Tuning a nanobody against the ribonuclease P protein

The target is the protein component of ribonuclease P from a gammaproteobacterium, part of the enzyme that trims precursor tRNA. The site spans a helix, neighbouring strands and loops, and mixes hydrophobic side chains with positive charges. Every structure and outcome here is a model's prediction, untested by experiment.

Target sequence: MHDSQEQKLEFQLPKRCRLTGSAQFGAVFSQHKKVSNRHFRILVRYKHDQSDSRIGIIVSRRVSRKAVNRNRIKRQLREAFRLNRHKLKNMDLIVIAHRICETATNDELSGSVIKLLRKLES

Starting nanobody sequence: EVQLVESGGGLVQAGGSLRLSCAASGFTISNYDAYWYRQAPGKEREWVAAIFVEEDKIYADSVKGRFTISRDNSKNTVYLQMNSLKPEDTAVYYCNVGDFSDEFGDDDYWGQGTQVTVSS

Modelled complex:
Amino acid sequence: MHDSQEQKLEFQLPKRCRLTGSAQFGAVFSQHKKVSNRHFRILVRYKHDQSDSRIGIIVSRRVSRKAVNRNRIKRQLREAFRLNRHKLKNMDLIVIAHRICETATNDELSGSVIKLLRKLES
Amino acid sequence: EVQLVESGGGLVQAGGSLRLSCAASGFTISNYDAYWYRQAPGKEREWVAAIFVEEDKIYADSVKGRFTISRDNSKNTVYLQMNSLKPEDTAVYYCNVGDFSDEFGDDDYWGQGTQVTVSS
């Protein structure tokens, strides 16, 4: 097994599973359902083609002025999605962080978003 | 009755500016994420800008740097300041909120919008 590159690719969130650009974000904003809790809200657009689910993440400066902290929050969200995306079918997600995420621990962030992702499982 | 009413459109020459208003009644708009969309003749409606409950703002690439979304909670109104207008910005502009189908019914909620026409 060519393990280091294949394992690295398997654990990274591929670019095809990330929402990129205004058109993809705009499509979700134009037509979606919403689930939320104290840490996050998730906008969900269901697709009818058999394509991979994709995630977009919004963590603004109002959540944290420190880029390292915003990147910490984004990393937790990407990792939770990467590990759970096999349970999510044909959807584009935008995850929007609430201000309370600024002081949340990594375990709190991960557990919170996983609870929301479970509401989206078919 | 719940309403969003767009206004402020008009005819303007390329390079000009307009400010659109989206006045909400029957609910408090600051409790919702709000969006501007536009639809040119013969084209599908496209998203333009968003302002979130937390007051963060994002824009479509085609308008970034030229348009600014804002909200005045005392007037229950969302605005779109459009600068450096181009003929391709010609469209009917609409506003909407993110939870509309659950809060306001399943009917297609797109009002009449406000026409923006940019002449070359």

Numbering runs sequentially along each chain, not by an antibody scheme. Initially, the binder's Tyr35, Tyr37, Trp47, Phe52 and Ile58 gather around target Phe29, while its acidic residues pair with target Lys34, Arg41 and Arg62. Each round mutates the best design so far, called the reference.

What happens when binder glutamate 54 goes to aspartate and aspartate 99 to tryptophan? The variant ranks lower. In CDR2, Glu54 forms a salt bridge with target Arg41 and a backbone hydrogen bond to Arg62; in CDR3, Asp99 pairs with target Lys34. The variant has no reliable pose, and either mutation could be responsible.

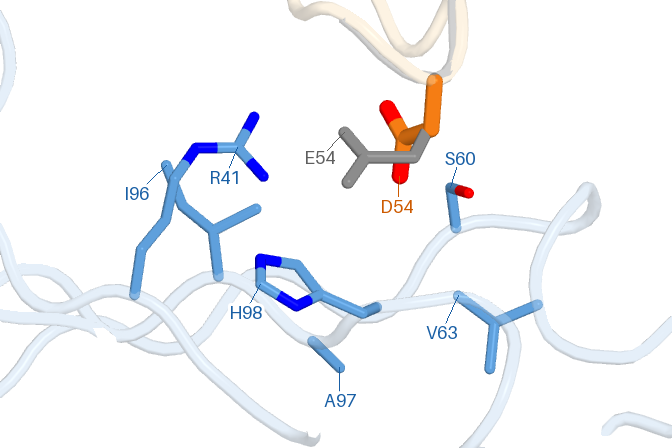
Glutamate 54 to aspartate, overlaid on the reference pose near target Arg41 and Ser60, with the old side chain gray, the new one orange and target residues blue. Each close-up shows one of several predicted models, with close polar atoms joined by dashes; the description keeps to bonds found in a majority of the models.

How about aspartate 33 to glycine with serine 101 to tyrosine? Computed binding goes down. Glycine cannot make the salt bridge from CDR1 to target Arg41, while Ser101 in CDR3 has no stable contact to lose. The lost charge is a plausible cause, but the pose is uncertain and the tyrosine may matter too.

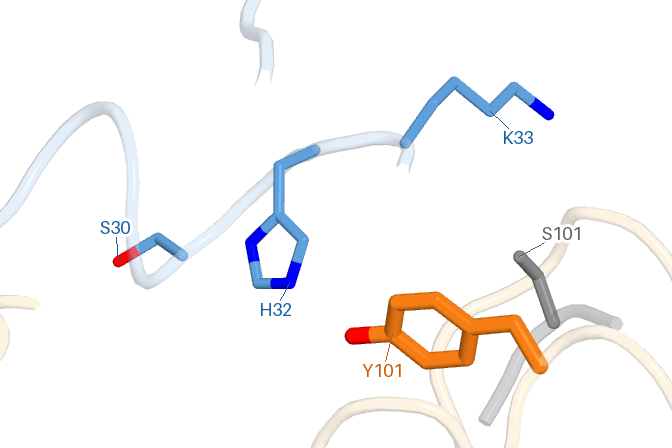
Serine 101 to tyrosine, overlaid on the reference pose near target Ser30, His32 and Lys33.

Does valine 53 to leucine, in CDR2, make a difference? It ranks below the reference. Val53 only grazes target Arg41, and the leucine variant cannot be placed with confidence. So light a contact does little to explain the drop.

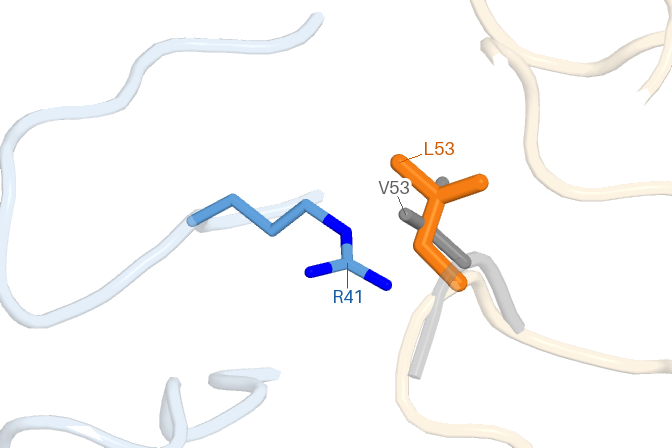
Valine 53 to leucine, overlaid on the reference pose beside target Arg41.

What if tyrosine 35 to phenylalanine accompanies glutamate 54 to aspartate? Predicted binding falls, and no dependable pose emerges. Phenylalanine retains the CDR1 ring that lies against target Phe29 but lacks its hydroxyl, while aspartate shortens the acid that reaches Arg41. Their effects cannot be separated here.

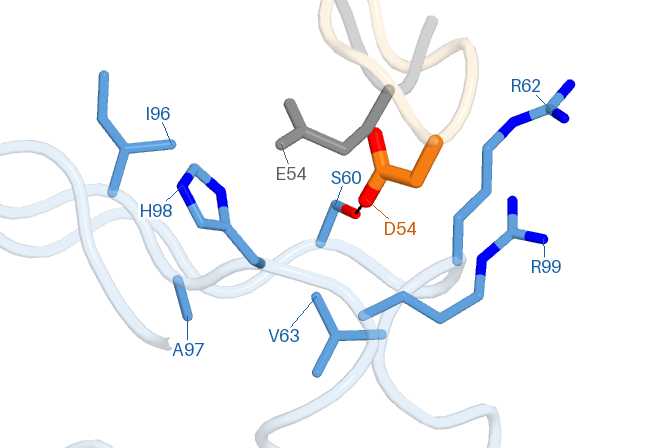
Glutamate 54 to aspartate near target Ser60, Arg62 and Val63.

And tyrosine 35 to alanine alone? This ranks lower, with the pose left unresolved. A methyl group probably cannot replace the ring's broad contact with target Phe29.

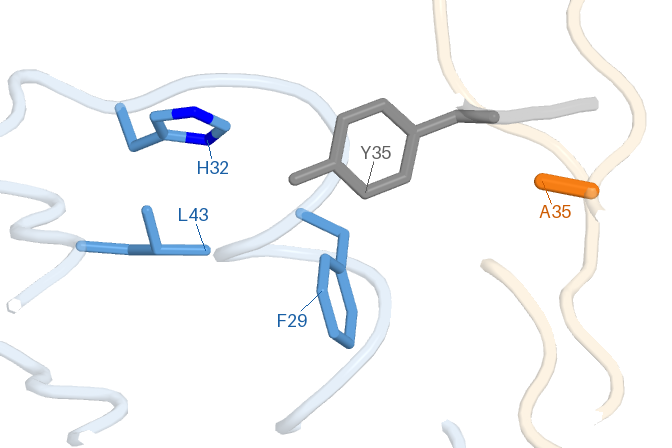
Tyrosine 35 to alanine near target Phe29, His32 and Leu43.

How does glycine 98 to lysine, in CDR3, fare? Computed binding drops. Gly98 just brushes target His32, and the variant finds no trustworthy pose. Lysine may crowd this spot or bring an unwelcome charge toward a basic surface.

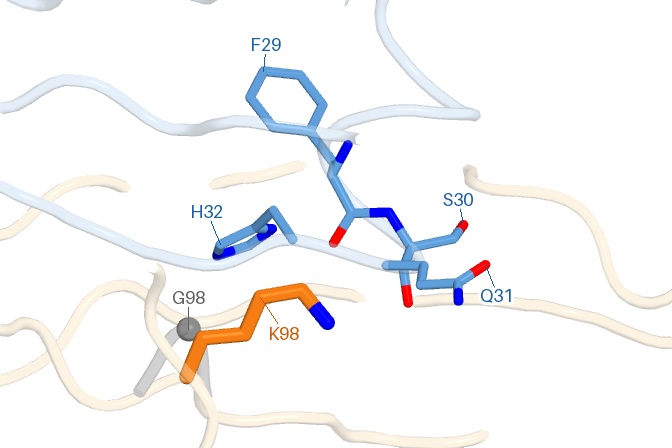
Glycine 98 to lysine, overlaid on the reference pose near target Phe29, Ser30 and His32.

What comes of phenylalanine 52 to leucine with isoleucine 58 to valine, both in CDR2? The pair ranks far higher and becomes the reference. Leu52 keeps the contacts with target Ile58 and Ile96 but gives up Phe29, which binder Val58 still touches. Nearby, Glu54 now meets target Ser60, and Glu55 gains a salt bridge with Arg62. Trimming bulk may let the loop settle better, though this round cannot assign the credit.

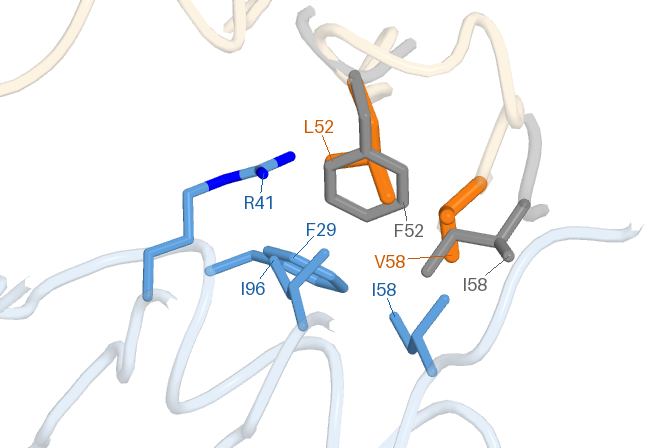
Phenylalanine 52 to leucine and isoleucine 58 to valine near target Phe29, Arg41, Ile58 and Ile96.

What does aspartate 99 to tyrosine do? Computed binding goes up, and the mutation is carried forward. In the current reference, Asp99 no longer holds a steady contact. Tyr99 rests against target Lys34 and makes a backbone hydrogen bond to it. An aromatic ring can lie along lysine's hydrocarbon stem, which may explain the gain.

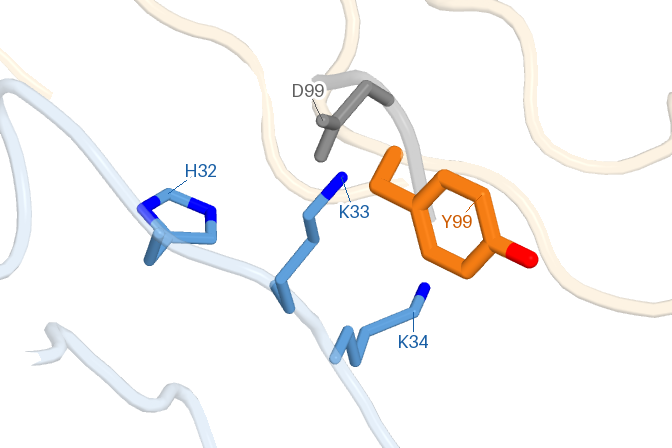
Aspartate 99 to tyrosine near target His32, Lys33 and Lys34.

Where does glutamate 55 to valine, in CDR2, lead? It ranks far lower. The salt bridge to target Arg62 disappears, and valine meets target Ile58 and Ser60 in a shifted pose. Binder Glu54 also loses its bridge to Arg41. New hydrogen bonds from Val53 and Glu54 apparently cannot make up for the lost charge pairs.

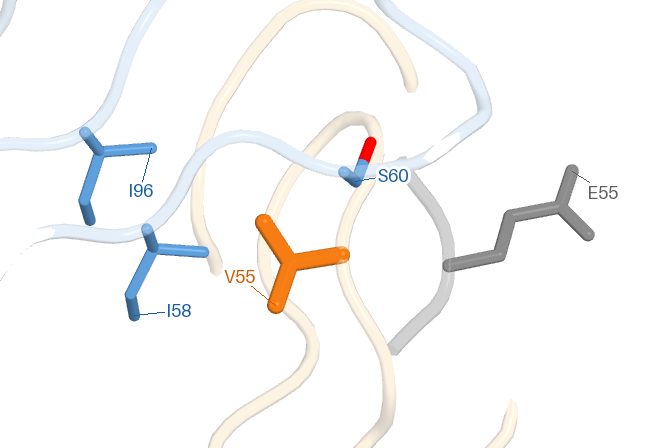
Glutamate 55 to valine near target Ile58, Ser60 and Ile96, with the old binder overlaid on the new pose.

What about returning leucine 52 to phenylalanine? The ranking is essentially unchanged, so Leu52 stays. The ring regains target Phe29 while keeping Ile58 and Ile96, and binder Phe100 picks up target Lys34, Ser36 and Arg41. Since either side chain serves at 52, Val58 probably accounts for much of the earlier pair's gain.

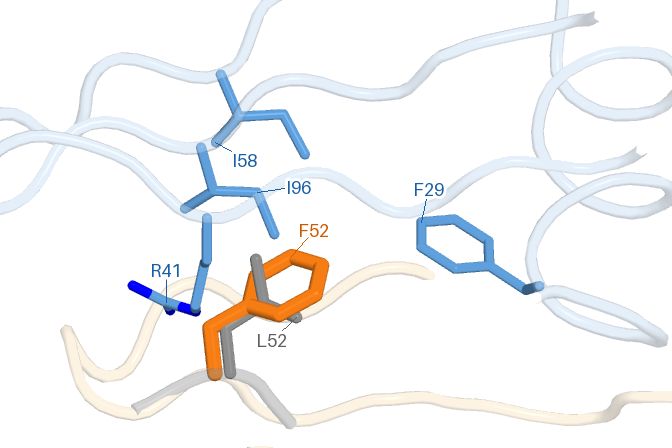
Leucine 52 to phenylalanine near target Phe29, Ile58 and Ile96.

How do tyrosine 35 to proline and tyrosine 59 to histidine work together? Computed binding goes down sharply. Pro35 still touches target Phe29 but loses the tyrosine's contact with His32, and His59 in CDR2 drops a faint contact with Ser22. The pose moves, with framework Tyr37 trading its hydrogen bond to the target's Phe29 backbone for those of Gly26 and Ser30. The missing ring is a likely contributor, as with alanine, but neither mutation is isolated.

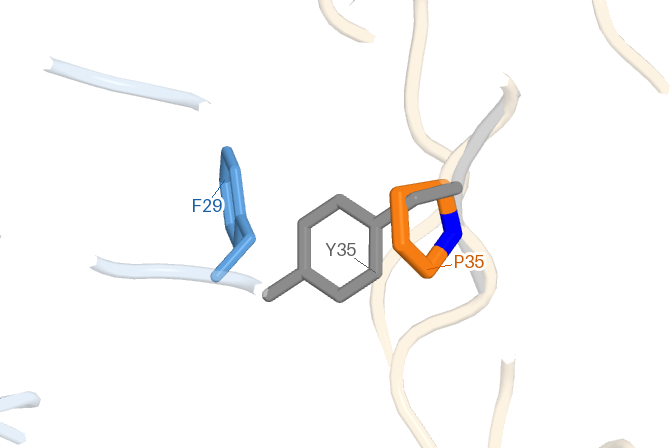
Tyrosine 35 to proline beside target Phe29, with the old binder overlaid on the new pose.

What does glutamate 54 to aspartate do by itself? It ranks far below the reference, and no convincing pose remains. Glu54 bridges to target Arg41 and lies against Ser60. Aspartate has the same charge but is one carbon shorter, so reach appears to matter.

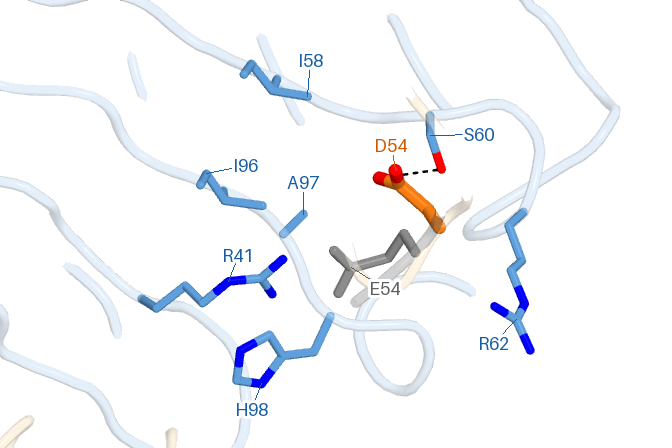
Glutamate 54 to aspartate near target Arg41, Ser60 and Arg62.

What follows from phenylalanine 104 to isoleucine, in CDR3? Predicted binding rises greatly, making this the new reference. Phe104 has no lasting contact, whereas Ile104 lies against target Lys33. Binder Phe100 also gains Lys34, Val35 and Ser36. The smaller, branched side chain may help the loop lie along this target strand.

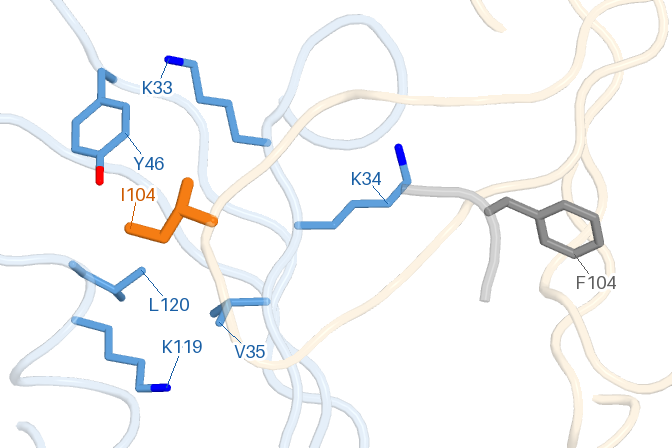
Phenylalanine 104 to isoleucine near target Lys33, Lys34 and Val35, with the old binder overlaid on the new pose.

Suppose glutamate 55 goes to glycine and aspartate 108 to glycine: what then? The design ranks lower. Gly55 only skims target Arg62, and Gly108 in CDR3 loses the pairing with target Lys34. Both remove salt bridges, and both may add flexibility, so the cost could come from either.

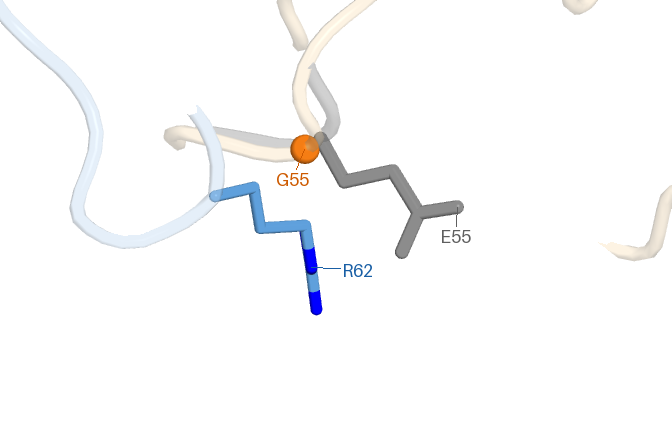
Glutamate 55 to glycine beside target Arg62.

How does glutamate 54 to tyrosine compare? Computed binding falls steeply. Tyrosine touches target Ser60, Arg62, Val63, His98 and Arg99, and hydrogen-bonds to the Arg99 backbone. Yet the Arg41 salt bridge is gone, and binder Tyr35 leaves target His32. Taken with the aspartate result, this suggests that the position needs both charge and length.

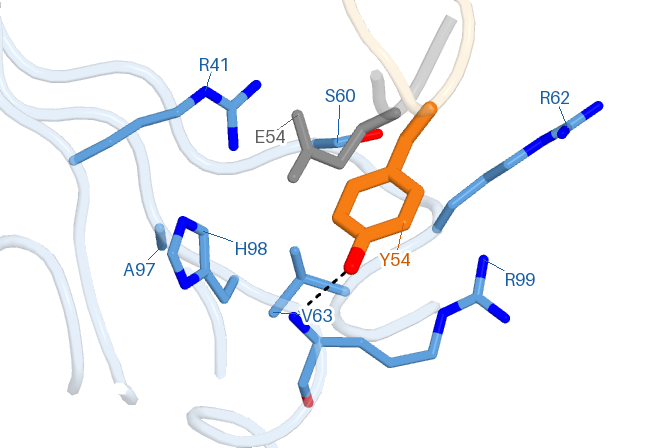
Glutamate 54 to tyrosine near target Arg41, Ser60, Arg62, His98 and Arg99.

The best design overall carries phenylalanine 52 to leucine, isoleucine 58 to valine, aspartate 99 to tyrosine and phenylalanine 104 to isoleucine. It ranks far above the start, with a confidently predicted interface.

Final nanobody sequence: EVQLVESGGGLVQAGGSLRLSCAASGFTISNYDAYWYRQAPGKEREWVAAILVEEDKVYADSVKGRFTISRDNSKNTVYLQMNSLKPEDTAVYYCNVGYFSDEIGDDDYWGQGTQVTVSS

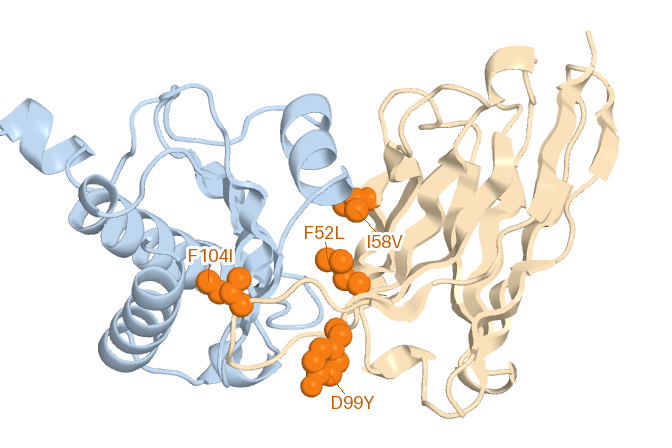
The final complex, with the target pale blue, the binder pale orange and side chains that differ from the start as orange spheres.

Against this target, the predictions favor a hydrophobic cluster flanked by well-placed acids. Around target Phe29, they favor binder Tyr35 and the compact Val58, alongside Tyr37 and Trp47, which are never varied. Either leucine or phenylalanine at 52 covers target Ile58 and Ile96. Glutamates at binder 54 and 55 suit target Arg41 and Arg62, while Asp33 and Asp108 pair with Arg41 and Lys34, though neither is tested alone.

In CDR3, the predictions favor Ile104 against target Lys33, with Phe100 and backbone hydrogen bonds along the adjoining strand. They also prefer tyrosine to aspartate at 99, although its Lys34 contact does not persist in the final model. They disfavor shortening Glu54, neutralizing either glutamate, removing the ring at 35, and placing leucine at 53 or lysine at 98, and extra contact area does not appear to repay a lost salt bridge.